# Antibody Fv replacements against thioredoxin from Thermoplasmata

Target thioredoxin: MNEGSTIPELTDEGFEDFLKERDLVIVDFWGPACAPCKMIAPVLEQLASEMRDKVTFAKMDVTKNMKTSMELGIRSIPTLAFYRKGKLVKMKAGFMPKPRLIAEIREIS

Starting Fv, numbered sequentially along each chain: VH: QVQLQESGPGLVKPSQTLSLTCTVSGGSISDKDYAWSWIRQPPGKGLEWIGVIYHKGITDYSPSLKSRVSISWDTSKNQFSLKLSSVTPADTAVYYCARTSDGDSGYYFDYWGQGTMVTVSS VL: QSALTQPPSVSGTPGQSVTISCAGANNDVGGYYIVSWYQQLPGTAPKLMIYKVSTRPSGIPDRFSGSKSGNTASLTISGLQAEDEADYYCASLGDDSAAVFGTGTKLTVL

A model of the two together, with the target as the first chain:
Amino acid sequence: MNEGSTIPELTDEGFEDFLKERDLVIVDFWGPACAPCKMIAPVLEQLASEMRDKVTFAKMDVTKNMKTSMELGIRSIPTLAFYRKGKLVKMKAGFMPKPRLIAEIREIS
Amino acid sequence: QVQLQESGPGLVKPSQTLSLTCTVSGGSISDKDYAWSWIRQPPGKGLEWIGVIYHKGITDYSPSLKSRVSISWDTSKNQFSLKLSSVTPADTAVYYCARTSDGDSGYYFDYWGQGTMVTVSS
Amino acid sequence: QSALTQPPSVSGTPGQSVTISCAGANNDVGGYYIVSWYQQLPGTAPKLMIYKVSTRPSGIPDRFSGSKSGNTASLTISGLQAEDEADYYCASLGDDSAAVFGTGTKLTVL
């Protein structure tokens, strides 16, 4: 896969199947009128390229996919949800810089 | 209370590697809630962030210096260090180490060392 | 190159309020929403005055306040005192998630 690929957009319907096919997935719950979502997006694109053999990134628009965000209890965006083998292991709300995100990934690897 | 102290040579010749150490007391550098930065200030000029080291040894660097800089640590001595290679007189500055707090708010630097002047001259 | 522009100098008399601006070149909505401010007295290390745009650390007088409007953050010093004469720097994250300091402002108290 070439560097700079767009992170796949998930929907409520495909969410569980996407997760169970992969070992480590980070899902960015975002929305269109969200400045900190725009700030974290380039960090996620960089890491998706740099760590493509270790972690899969995906994103979900909470304004169009309310079932998943409601079931997870997401109250603010952006929220990153960390999954291992289809199981939620942690969630982190808000913007975080690249080294912090790498540290969070390594904690669960 | 956390305290930071820079140490290292005050004079470095051009083309050599500048090497500085920051000794931290009153707290552990491996505390996962904090990171540790180097920041410099050329005489009469503004502050410039150089880079940061996070727990587990994860680093990030200023894009303008990335090719010449490395930050490392020795958790047994509670120290972290800066190496800046191929220095020129433009690298003359006061060098500060600082504790870096982050979270959902970006970086801020709440404890600073007193600074150490490094002159690059032949 | 720094993307955070501050006025090179500001001045005021004791008791007045002064405002120091910190403007980012990034015109995306909220691109510089996390700002911190530092005071540097002559010959000393910088001191954190404000973080998270408007939060004061313990021990910082309430006459120092921070705010943000659009792409501009502001540090306001009310009840100006002679001891406030210093250089002031803002800091934020840049587009590449690296820390960036503003260009600095010399505050003179007349």

All structures and binding changes here were computed from predicted interfaces, not measured.

## Round 1: VL D95S

Set against the starting design, VL D95S was predicted to bind better and became the baseline. The start had no reliable pose, whereas S95, in CDR-L3, grazed target P42. Shedding a charge may have helped, but so faint a contact explained little.

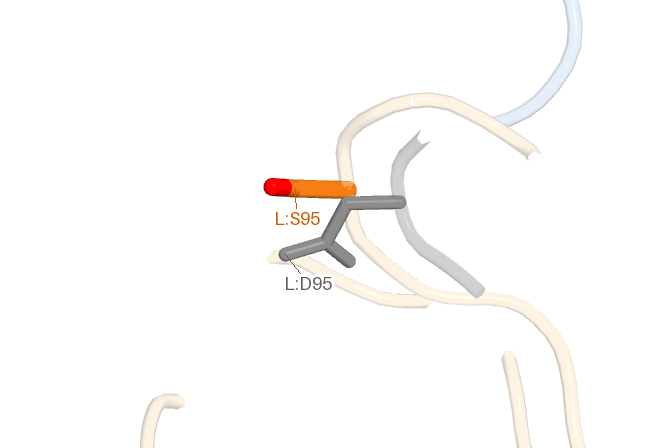
VL D95S, with no target residue near enough to draw; close-ups show old side chains gray, new ones orange and target residues blue. Only one of the repeated predictions is pictured each time, with dashes for its possible hydrogen bonds; the text goes by what most predictions agree on, which may be fewer bonds.

## Round 2: VH I58W

VH I58W gave a far weaker predicted binder than the baseline. In CDR-H2, I58 had rested against target P99, I102, A103 and R106; with tryptophan, no dependable pose emerged. The indole was probably too bulky for this helical surface.

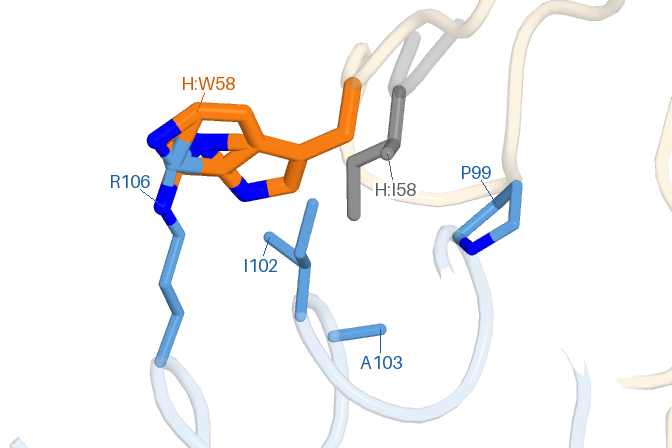
VH I58W with target P99, I102, A103 and R106.

## Round 3: VL S97N and A99R

Judged against the baseline, VL S97N with A99R sharply diminished predicted binding. In CDR-L3, S97 had brushed target M39, P42 and V43, while A99 had no lasting contact. The variant could not be placed reliably, and either enlargement might have been responsible.

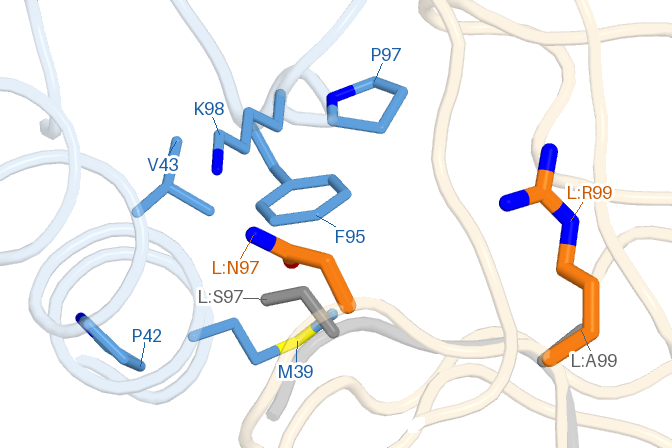
VL S97N and A99R, overlaid on the earlier pose, with target M39, P42, V43, F95, P97 and K98.

## Round 4: VH V52Y

With VH V52Y, predicted binding fell steeply. V52, in CDR-H2, had only skimmed target P99, and tyrosine left the pose uncertain. There may have been no room for a ring.

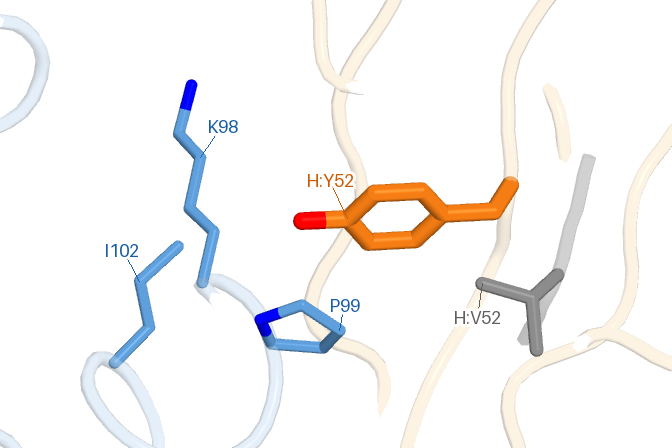
VH V52Y with target K98, P99 and I102.

## Round 5: VH K56Y

VH K56Y came out level with the baseline in predicted binding and was not kept. K56, in CDR-H2, had grazed target R106, whereas Y56 lay against P32, V62, T63 and I77 in a different pose. The tie therefore said little about tyrosine at the original site.

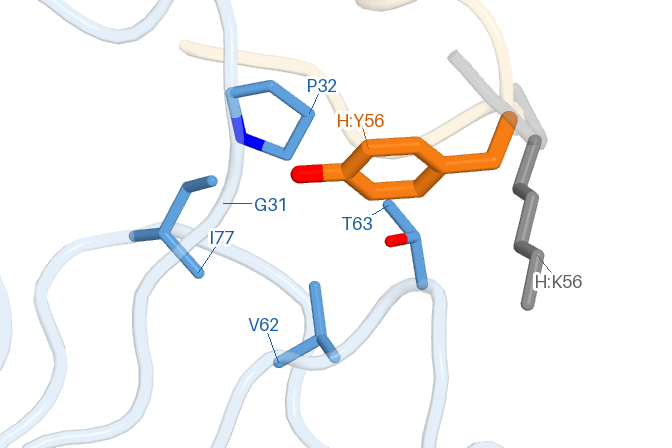
VH K56Y, with the old binder overlaid on the new pose, near target G31, P32, V62, T63 and I77.

## Round 6: VH Y54D and Y107L

The variant carrying VH Y54D and Y107L was predicted to be far inferior to the baseline. Y54 had covered target P99, R100 and A103, and Y107, in CDR-H3, had leaned on P97. Without them, no credible pose remained. Aromatic rings stack well on proline, so either loss could have mattered.

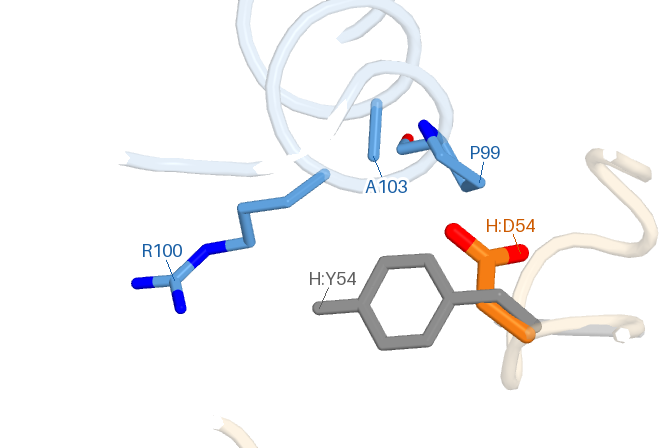
VH Y54D, overlaid on the earlier pose, with target P99, R100 and A103.

## Round 7: VH V52I and VL S97V

VH V52I with VL S97V made a much looser binder in the model. Light contacts, from V52 to target P99 and from S97 to M39, P42 and V43, gave way to an unresolved pose. Both side chains grew only modestly, and their effects could not be separated.

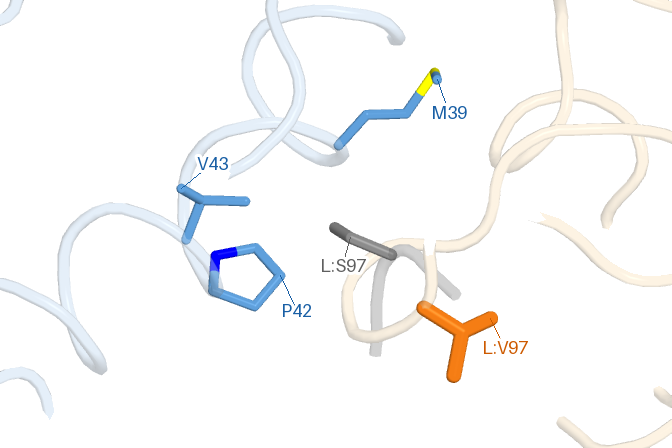
VL S97V, overlaid on the earlier pose, with target M39, P42 and V43.

## Round 8: VH H55Y and I58V

Together, VH H55Y and I58V improved predicted binding and formed the new baseline. H55 had made no consistent contact; Y55 packed against target R100 and A103 and hydrogen-bonded to E104. The smaller V58 retained isoleucine's partners, P99, I102, A103 and R106.

The pose shifted, adding backbone hydrogen bonds from VH K32 to target R100 and from VH K56 to R106, although VH Y54 left A103. CDR-H2 seemed to fit the helix better, but neither replacement could be credited alone.

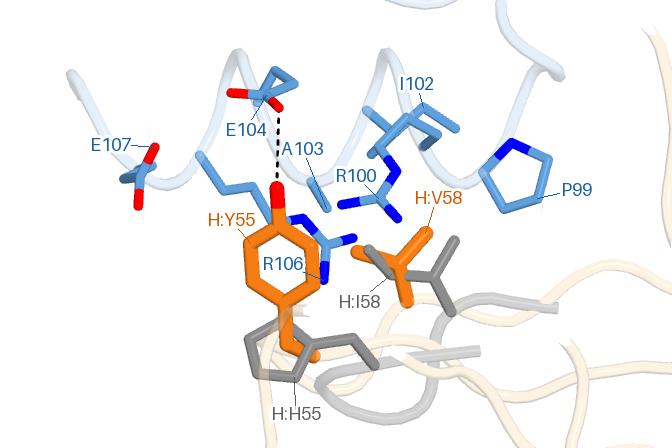
VH H55Y and I58V with target P99, R100, I102, A103, E104, R106 and E107.

## Round 9: VH G106Y and VL S97R

For VH G106Y with VL S97R, predicted binding moved sharply downward. Y106, in CDR-H3, reached target M39 and F95 where glycine had no stable contact, but R97 gave up serine's light touches on V43, F95, P97 and K98. VH Y55 also lost R100 and E104, and VH D102 stopped packing on P97. These losses apparently outweighed the gains.

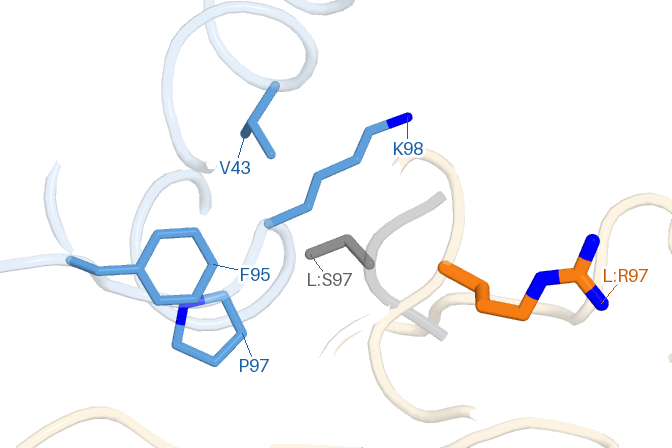
VL S97R with target V43, F95, P97 and K98.

## Round 10: VH D102R

VH D102R finished far behind the baseline in predicted binding. D102, in CDR-H3, had packed on target P97 and formed a salt bridge with R100. Arginine yielded no trustworthy pose, plausibly because it turned that attraction into repulsion.

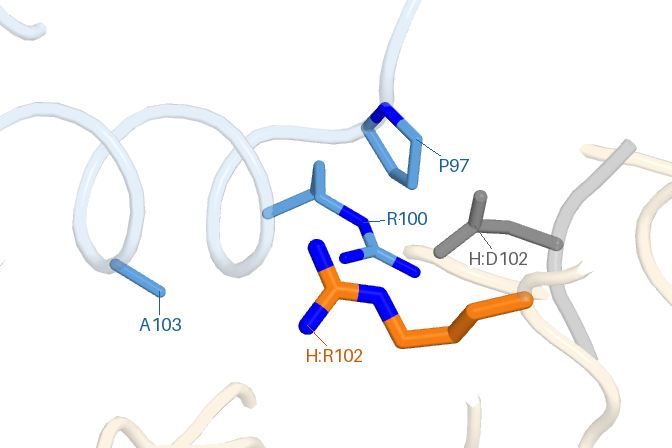
VH D102R, overlaid on the earlier pose, with target P97, R100 and A103.

## Round 11: VH S105G and VL L93I

The VH S105G and VL L93I variant was predicted to be superior and became the baseline. G105 grazed target F95 as serine had, and I93 packed against it as leucine had. Elsewhere, VH D102 gained packing on target R100 while VH Y55 lost it, and VL Y33 met M39. The loops may have settled better, though the contacts singled out neither replacement.

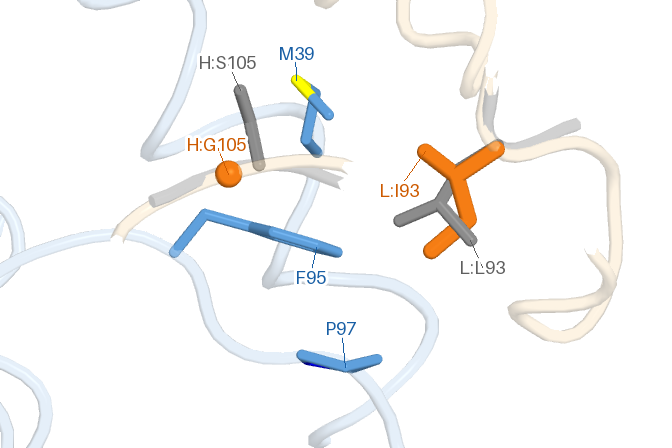
VL L93I and VH S105G with target M39, F95 and P97.

## Round 12: VH Y55F

VH Y55F gave a tighter predicted binder and was carried forward. Y55 had packed on target A103 and E107 and hydrogen-bonded to E104. F55 packed against all three, and VH K32 gained packing on E107. The hydroxyl thus seemed dispensable, perhaps because its bond did not repay the cost of shedding water.

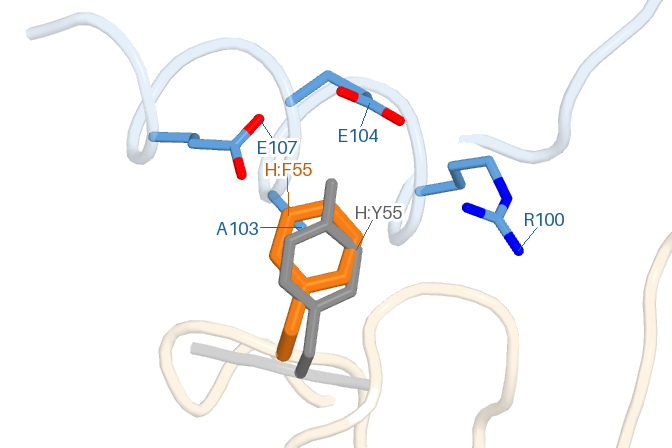
VH Y55F with target R100, A103, E104 and E107.

## Round 13: VL S97E

Relative to the baseline, VL S97E reduced predicted binding. By now, S97 sat against target P97 and hydrogen-bonded to the backbone of K98. E97 lost both contacts and lay on V43 instead. Despite gains elsewhere, including VL I34 against target M39 and F95, glutamate was probably too long to replace serine's close fit.

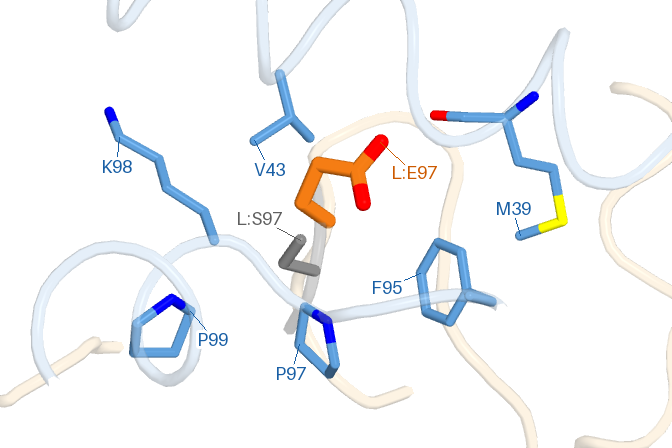
VL S97E with target M39, V43, F95, P97, K98 and P99.

## Round 14: VH F55R

VH F55R sent predicted binding steeply down. Where phenylalanine had packed on target A103, E104 and E107, arginine kept A103 and formed salt bridges with both glutamates. However, it approached the like-charged R100, and VH K32 lost its backbone bond to R100 and its packing on E107. The salt bridges apparently could not compensate.

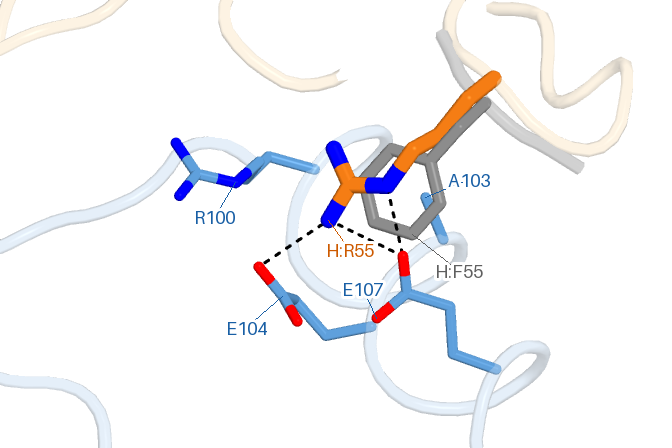
VH F55R with target R100, A103, E104 and E107.

## Round 15: VH D60S and VL I93E

VH D60S with VL I93E fell behind the baseline in predicted binding. Both positions kept their target partners, P99 and F95 respectively, but VL S97 stopped packing on P97. A carboxylate against the nonpolar F95 was a plausible cause, although D60S could also have contributed.

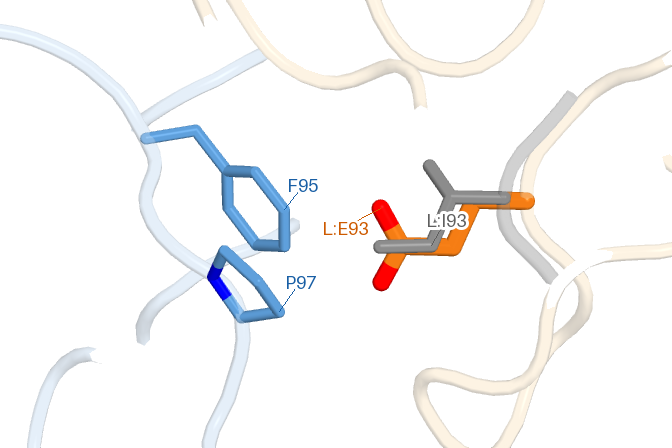
VL I93E with target F95 and P97.

## Round 16: VH G57P

In predicted binding, VH G57P was indistinguishable from the baseline and was not adopted. G57 had skimmed target R106. P57 made a backbone hydrogen bond to it while neighboring VH K56 lost its own, suggesting an even trade.

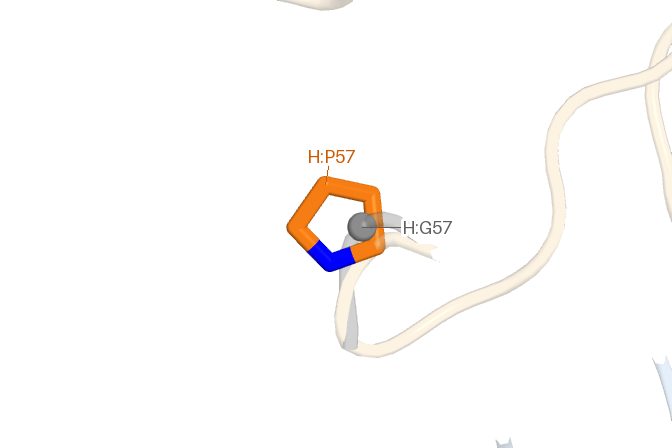
VH G57P, with no target residue near enough to draw.

## What the predictions favor against this target

The best design came from round 12 and carried VH H55F, I58V and S105G with VL L93I and D95S. It had a confidently modelled interface and far better predicted binding than the start.

Final Fv: VH: QVQLQESGPGLVKPSQTLSLTCTVSGGSISDKDYAWSWIRQPPGKGLEWIGVIYFKGVTDYSPSLKSRVSISWDTSKNQFSLKLSSVTPADTAVYYCARTSDGDGGYYFDYWGQGTMVTVSS VL: QSALTQPPSVSGTPGQSVTISCAGANNDVGGYYIVSWYQQLPGTAPKLMIYKVSTRPSGIPDRFSGSKSGNTASLTISGLQAEDEADYYCASIGSDSAAVFGTGTKLTVL

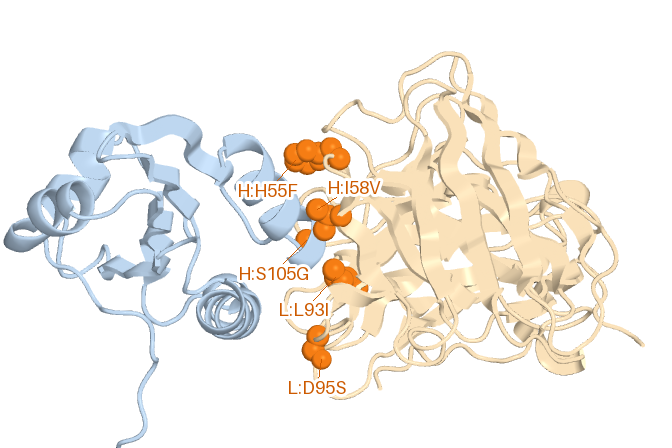
The final complex, with the target pale blue, the binder pale orange and side chains differing from the start as orange spheres.

Along the target helix, the predictions favored aromatic and compact nonpolar side chains: VH Y54 on P99 and R100, VH F55 on A103, E104 and E107, and VH V58 on P99, I102, A103 and R106. Acidic VH D102 paired with target R100. VH K32 and K56 made backbone bonds to R100 and R106, and K32 also formed a salt bridge with E107, though it lay near the like-charged K90 and K92.

Beside the helix, the favored design placed aromatic VH Y107 on target P97, nonpolar VL I93 on F95, and VL Y32 on A35, P36 and M39. Small, polar VL S97 reached the backbone of target K98.

The predictions argued against bulky rings at VH 52 and 58, arginine at VH 55 and 102, and glutamate at VL 97. With less certainty, since these came in paired replacements, they also disfavored losing the rings at VH 54 and 107, putting a charge at VL 93, or enlarging VL 97 in other ways.